Scientist: The target is a MarR family transcriptional regulator from Bacillales: MNQFEQLLIALKQVHESFVDIIQSNDDSGLTHANMFLLFMIHGQGSIKTTDISKYFDITPGAATAIADKLESLGLIARERDKKDRRVVVISLTDQGKEFLQRKRNKNVKLFEEILKDFTYEEITSVISSLQKITQAIAIYKGSK

The starting minibinder is: GRREELRRAVSDFRGALDRFRRDFERFMNRAVEEGDEAFAAFLAEDGLEGYVYYLLTYSDMKRNFIARARRRFGVDLTAEFQ

Here is the predicted structure of the unmutated complex.
């Protein structure tokens, strides 16, 4: 097996391991869609209630049920848009932002433990190599 | 008939999956395409977990559709959505 095939296999294995360990470390009691939605709201600042049904290809009733659950947990807030009161806007509460921050902190601690025997130089070298690969791919895509 | 209904359901679901993937890709690429510094900061902090839950949700959507197809049409579509 040539070294580039070995590289592709290694990248796939690391990727699958990251997904698995983050899922296994999740004790939130929320569905994957609930978690995904919270991250999307955080990244966009806010979303419309109608965006939930589009994201997950579900009925408006099902989308409302998801929003009701997250609001009952104190993680999101809903309000009518000032310019168009037919539009309901969803944003994270401070409690919702804190919830996501705690999850991030827990995952960082987990990776620190998993990689505790790596030296600073080893971690830095991995980061540098991955950045070089990402840049090479970007250059290739831009050349054609 | 029942066979035609199945084909339509599969086609509609493939469209929904493809739309879900494309919408997420546009979301993740905003910093590059729009030069949005606040969004770039979001990616540095939350992008990995957001991506993980995107993948898990995508997998759940496939699994849920496979289950519905078995219940409604009596077919196993696992191989089609691997």
């Amino acid at each position: 097996m040539n070294q580039f095939e070995q590289l592709l296999i290694a990248l796939k294995q690391v990727h699958e391991s990251f997904v698995d360990i983050i899922q296994s470390n999740d004790d939130s009691g929320l569905t994957h869609a609930n978690m995904f939605l919270l991250f999307m709201i955080h990244g966009q600042g806010s979303i419309k209630t109608t965006d939930i049904s589009k994201y997950f290809d579900i009925t408006p009733g099902a989308a409302t049920a998801i929003a009701d659950k997250l609001e009952s947990l104190g993680l999101i807030a809903r309000e009518r848009d000032k310019k168009d009161r037919r539009v309901v806007v969803i944003s994270l509460t401070d409690q919702g932002k804190e919830f996501l921050q705690r999850k991030r902190n827990k995952n960082v601690k987990l990776f620190e433990e998993i990689l505790k025997d790596f030296t600073y130089e080893e971690i830095t070298s991995v980061i540098s190599s991955l950045q070089k690969i990402t840049q090479a791919i970007a250059i290739y895509k831009g050349s054609k | 008939g029942r066979r035609e209904e199945l084909r339509r359901a599969v086609s509609d679901f493939r469209g929904a999956l493809d739309r879900f993937r494309r919408d997420f890709e546009r979301f993740m690429n905003r910093a590059v395409e729009e030069g949005d510094e606040a969004f770039a900061a979001f990616l540095a902090e939350d992008g990995l977990e957001g991506y993980v839950y995107y993948l898990l949700t995508y997998s759940d959507m496939k699994r849920n559709f496979i289950a519905r197809a078995r219940r409604r049409f009596g077919v196993d579509l696992t191989a089609e959505f691997q």

Colleague: Every structure and outcome here comes from computational prediction, not from an assay.

Scientist: Is binding preserved with isoleucine in place of the binder's Phe42, asparagine in place of Asp46 and leucine in place of Tyr51?

Colleague: No, predicted binding falls sharply. Ile42 keeps the target's His42 but loses its Gly43. Asn46 still hydrogen-bonds to that histidine but, being uncharged, gives up the salt bridge to target Arg104. Leu51 loses the tyrosine's contact with target His15. The starting design remains the incumbent.

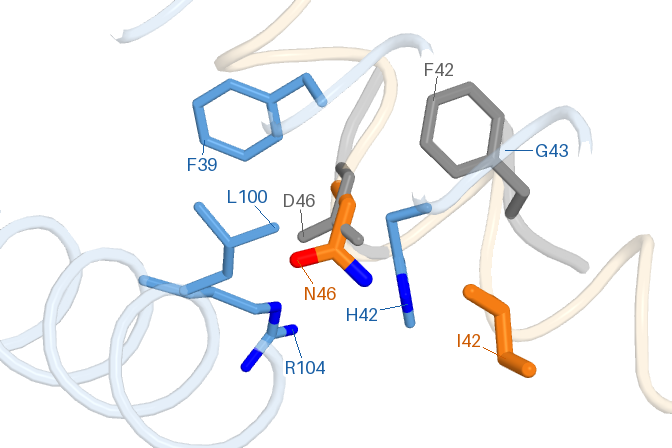
Asparagine in place of Asp46 and isoleucine in place of Phe42 near target His42, Gly43 and Arg104, with old side chains gray, new ones orange and target residues blue. Dashes in these pictures mark polar contacts in a single prediction; the discussion ignores those that don't recur across predictions.

Scientist: What's the verdict on asparagine in place of Asp46, alanine in place of Leu48 and phenylalanine in place of Tyr53?

Colleague: Favourable: predicted binding improves. Asn46 retains only its packing against target Phe39, and Ala48 touches target Phe18 instead of Ile22. Phe53 loses the hydroxyl's hydrogen bonds to target Asp26 and Lys103 but stays nestled against His32, Met35 and Phe36. No single mutation can take the credit, though that salt bridge seems dispensable. All three carry forward in the new incumbent.

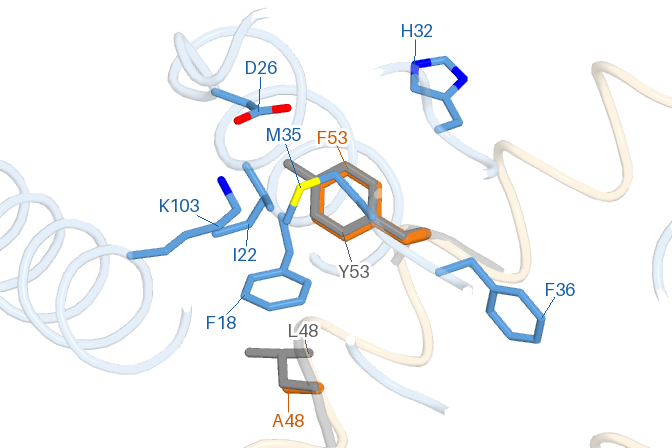
Phenylalanine in place of Tyr53 and alanine in place of Leu48, with target Phe18, Ile22, His32, Met35 and Phe36.

Scientist: How do aspartate in place of Phe13 and methionine in place of Phe27 change binding?

Colleague: They severely erode predicted binding, leaving no reliable pose. Phe27 lay against target Phe39, Met40, Gly43 and Gln44, a patch that may need a flat ring. Phe13 had no consistent target contact, but a charge there could disturb the binder's fold.

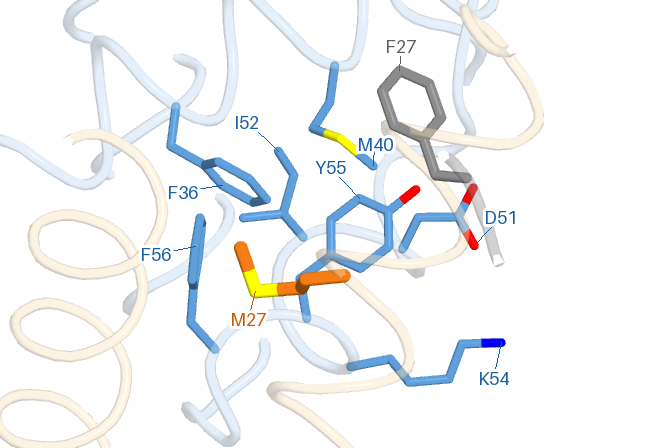
Methionine in place of Phe27, overlaid on the incumbent's pose, near target Phe36, Met40 and Tyr55.

Scientist: Is binding preserved with leucine in place of Ala16, aspartate in place of Glu45 and valine in place of Tyr54?

Colleague: No, it's predicted to be greatly reduced. Leu16 still touches target Asp57, Val54 still touches target Phe36, and Asp45 gains a salt bridge to target Arg104. However, the binder's Phe20 loses target Phe56, and its Phe27 and Met28 lose target Phe39. Disturbed packing along the first helix may outweigh the new charge pair.

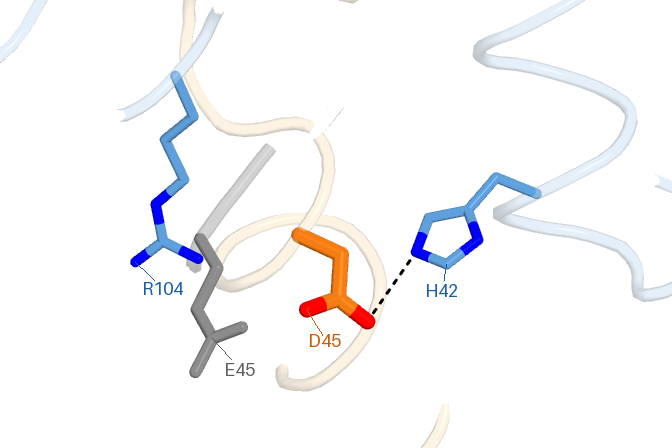
Aspartate in place of Glu45, beside target His42 and Arg104.

Scientist: What's the verdict on valine in place of both Gly50 and Leu55?

Colleague: Favourable, with stronger binding predicted. Gly50 hardly reached the target's Phe36 and Phe39, whereas Val50 packs against both rings. Position 55 only grazes the target either way. Filling a hydrophobic gap is the likely explanation, though the mutations come together. Both join the incumbent.

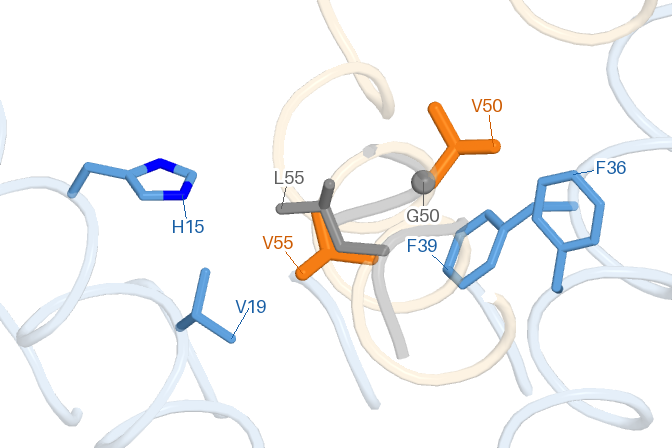
Valine in place of Gly50 and Leu55, with target His15, Val19, Phe36 and Phe39.

Scientist: What do isoleucine in place of Phe27, tyrosine in place of Asn46 and threonine in place of Val50 do to binding?

Colleague: They weaken it drastically in the prediction, and the binder finds no dependable placement. Phe27's ring leaves the patch around target Met40, tyrosine may crowd target Phe39, and threonine brings a hydroxyl to a hydrophobic spot. Any of these could be responsible.

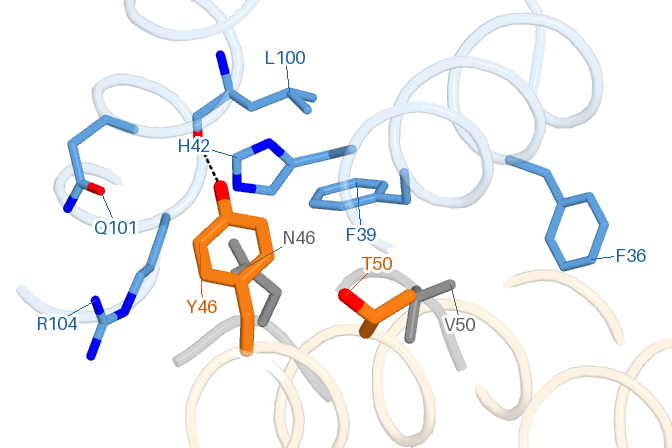
Tyrosine in place of Asn46 and threonine in place of Val50, near target Phe36, Phe39 and His42.

Scientist: Is binding preserved with glutamine in place of the binder's Phe39 and Leu56, and leucine in place of Tyr51?

Colleague: No, a large drop is predicted. Gln39 and Leu51 only brush target Gly43 and His15, where the aromatic rings had packed. Gln56 keeps leucine's neighbours, target Val19, Gln23 and His32, but is more polar. Both candidates carrying Leu51 fare badly, suggesting that the ring matters without proving it.

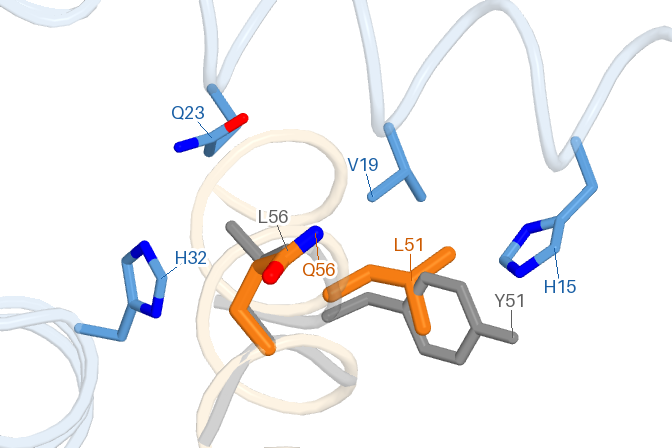
Glutamine in place of Leu56 and leucine in place of Tyr51, with target His15, Val19, Gln23 and His32.

Scientist: What's the verdict on methionine in place of Arg30 and tyrosine in place of Phe53?

Colleague: Neutral. Predicted binding is about the same, so the incumbent stays. Position 30 remains peripheral, near target Gln44. Tyr53 restores the hydrogen bonds to target Asp26 and Lys103 with no evident benefit, so the ring probably matters more than the hydroxyl.

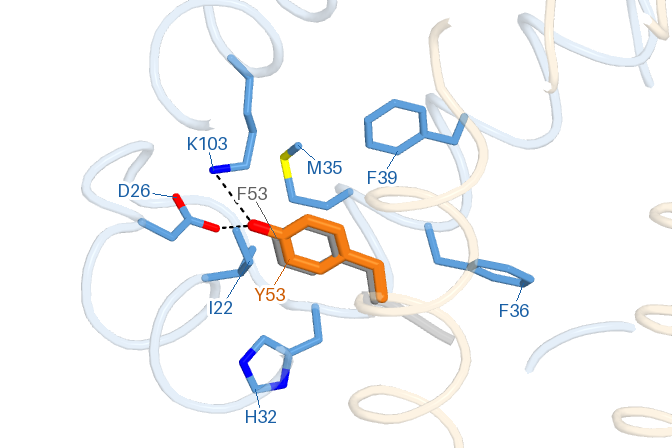
Tyrosine in place of Phe53, among target Asp26, His32, Met35, Phe36 and Lys103.

Scientist: How do alanine in place of Glu45 and glutamine in place of Glu49 affect binding?

Colleague: They leave predicted binding roughly as is, and neither is kept. Position 45 hydrogen-bonds to target Arg104 through the backbone, which alanine can do too. Gln49 preserves the hydrogen bond to target Asn107 and the packing against target Phe39. Neither negative charge appears necessary.

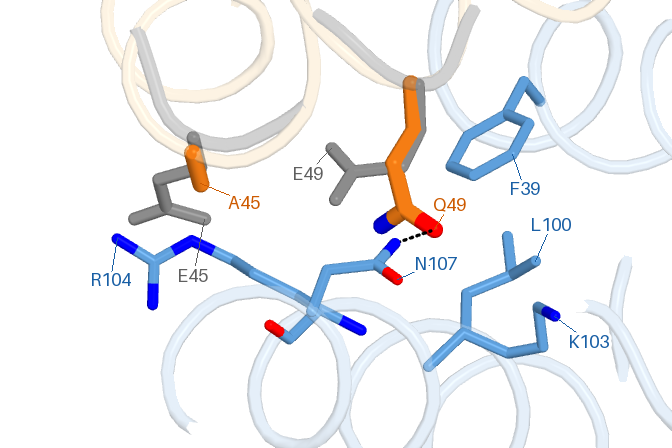
Glutamine in place of Glu49 and alanine in place of Glu45, with target Phe39, Arg104 and Asn107.

Scientist: Is binding preserved with tyrosine in place of Glu45, valine in place of Glu49 and glutamine in place of Phe53?

Colleague: No, it's predicted to be much weaker. Tyr45 touches target Arg104 without the backbone hydrogen bond, and Val49's side chain cannot hydrogen-bond to target Asn107. Gln53 loses target Asp26, His32 and Lys103, plausibly because it fills that pocket less well than a ring.

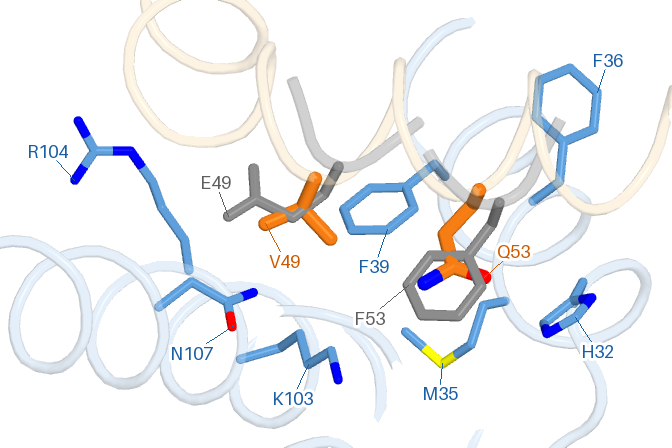
Glutamine in place of Phe53 and valine in place of Glu49, with target His32, Phe36, Lys103 and Asn107.

Scientist: What's the verdict on leucine in place of Arg30 and aspartate in place of Met61?

Colleague: Strongly unfavourable, with no trustworthy binding pose predicted. Both original residues only skim the target, so their contacts don't explain it. Since methionine was tolerated at 30, I suspect the charge at 61, near the target's hydrophobic Phe56.

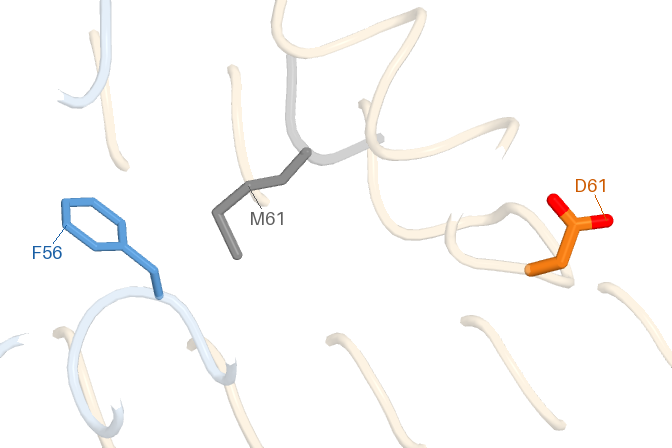
Aspartate in place of Met61, overlaid on the incumbent's pose, beside target Phe56.

Scientist: How do valine in place of Tyr54 and arginine in place of Leu56 change binding?

Colleague: They erode predicted binding badly. Arg56 keeps leucine's contacts and adds a salt bridge to target Asp20 and a hydrogen bond to target Gln23, while Val54 still meets target Phe36. The contacts alone don't explain the loss. Valine may cover Phe36 poorly, or partly burying arginine may be costly.

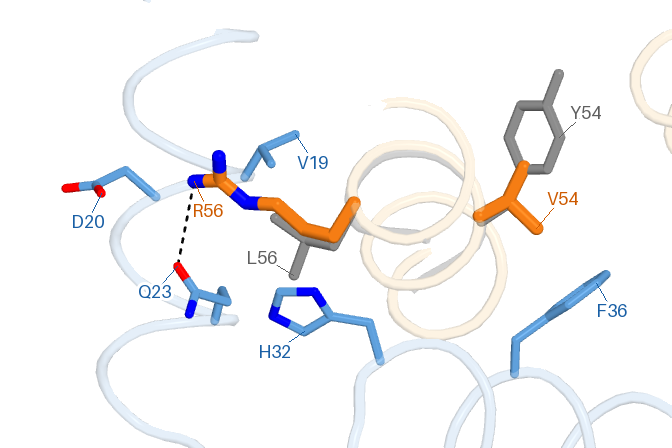
Arginine in place of Leu56 and valine in place of Tyr54, with target Val19, Asp20, Gln23 and Phe36.

Scientist: Is binding preserved with arginine in place of Asp23 and aspartate in place of Glu45?

Colleague: Yes, essentially preserved in the prediction, and the incumbent stays. Asp23 scarcely met target Tyr55, whereas Arg23 packs against it and hydrogen-bonds to the backbone of target Lys54. Asp45 forms a salt bridge to target Arg104. These polar gains may merely replace interactions with water. Asp45's tolerance here also points to Leu16 or Val54 in the earlier loss.

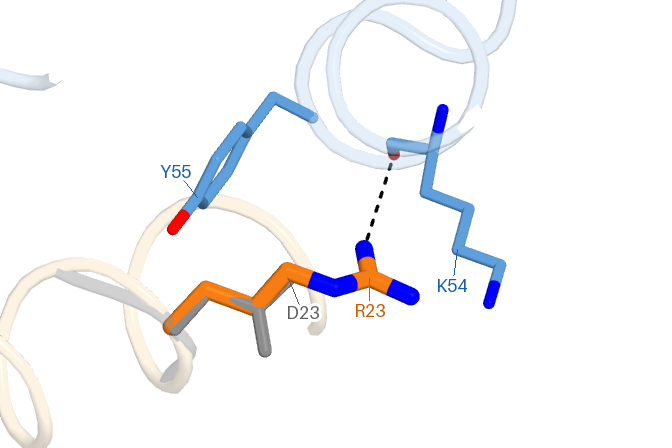
Arginine in place of Asp23, beside target Lys54 and Tyr55.

Scientist: What's the verdict on methionine in place of Ala16 and arginine in place of Tyr54?

Colleague: Unfavourable, with weaker binding predicted. They still touch target Asp57 and Phe36, respectively, but the binder's Phe20 loses target Tyr55 and its Val50 loses Phe36. Extra bulk at 16 or the missing ring at 54 may unsettle the packing.

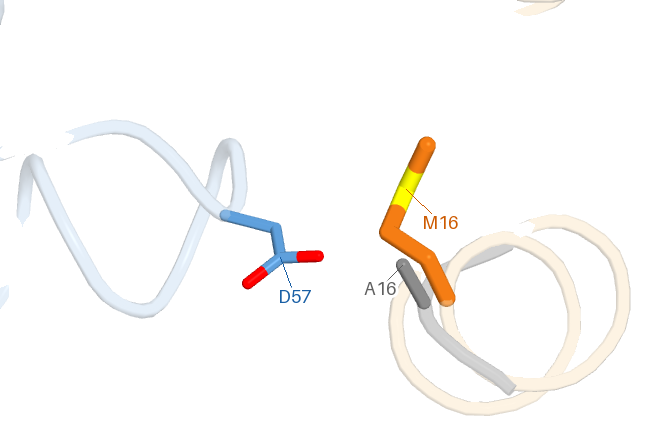
Methionine in place of Ala16, beside target Asp57.

Scientist: What do aspartate in place of Glu49, phenylalanine in place of Val52 and glutamine in place of Leu56 do to binding?

Colleague: They reduce predicted binding. The shorter Asp49 gains a salt bridge to target Arg104 but loses the hydrogen bond to Asn107. Phe52 loses target Phe18, Gln56 loses target Gln23, and the binder's Tyr51 comes off target His15. A ring at 52 may be too bulky for this surface.

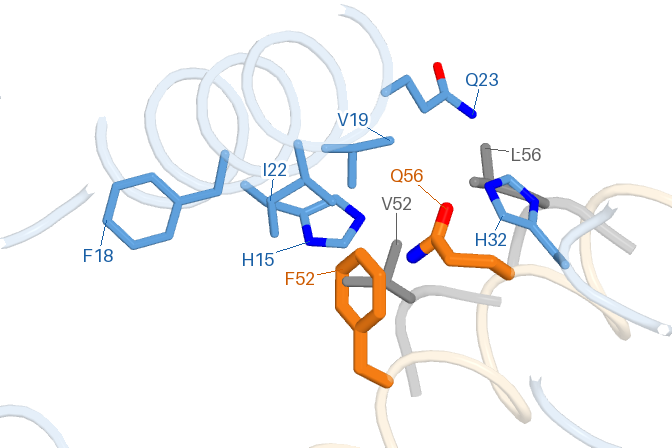
Phenylalanine in place of Val52 and glutamine in place of Leu56, with target Phe18, Val19, Ile22 and Gln23.

Scientist: Is binding preserved with glutamine in place of Phe42 and threonine in place of Leu56?

Colleague: No, predicted binding drops steeply. Gln42 loses target Gly43, as isoleucine did, and the shorter Thr56 no longer reaches target Val19. Both trade hydrophobic surface for polar groups, a likely cost here.

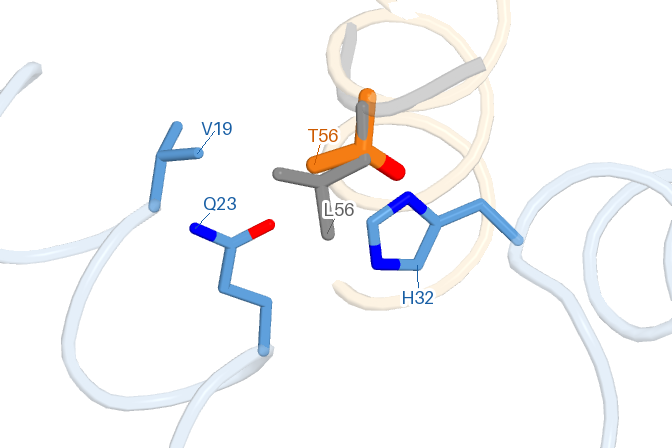
Threonine in place of Leu56, with target Val19, Gln23 and His32.

Scientist: Which design comes out best overall?

Colleague: The incumbent carrying Asn46, Ala48, Val50, Phe53 and Val55, which has a confidently modelled interface and is predicted to bind better than the start: GRREELRRAVSDFRGALDRFRRDFERFMNRAVEEGDEAFAAFLAENGAEVYVFYVLTYSDMKRNFIARARRRFGVDLTAEFQ

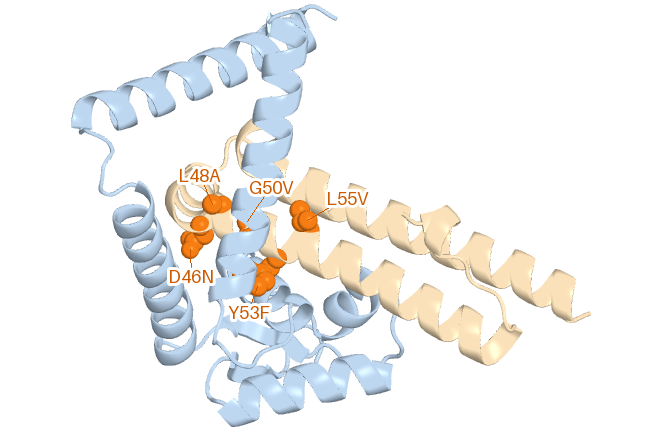
The final complex, with the target pale blue, the binder pale orange and side chains that differ from the start as orange spheres.

Scientist: What does this target want from a binder?

Colleague: The predictions favour close hydrophobic packing around the target's Phe36 and Phe39. On the binder, that means valine at 50, phenylalanine or tyrosine at 53, and the rings of Phe20, Phe24 and Tyr54. Binder Phe27, Phe39 and Phe42 cover the area around target Gly43, while Tyr51, Val52 and Leu56 cover target His15, Phe18, Val19 and Ile22. Glutamate or glutamine at 49 reaches target Asn107, and binder Thr57 and Asp60 hydrogen-bond to target His32.

Because mutations come in groups, individual preferences are inferences. Still, the predictions argue against removing those rings, enlarging positions 16 or 52, making 56 polar, or putting aspartate at 13 or 61. No candidate that adds a salt bridge improves predicted binding, so they favour keeping the hydrophobic fit over adding charge pairs.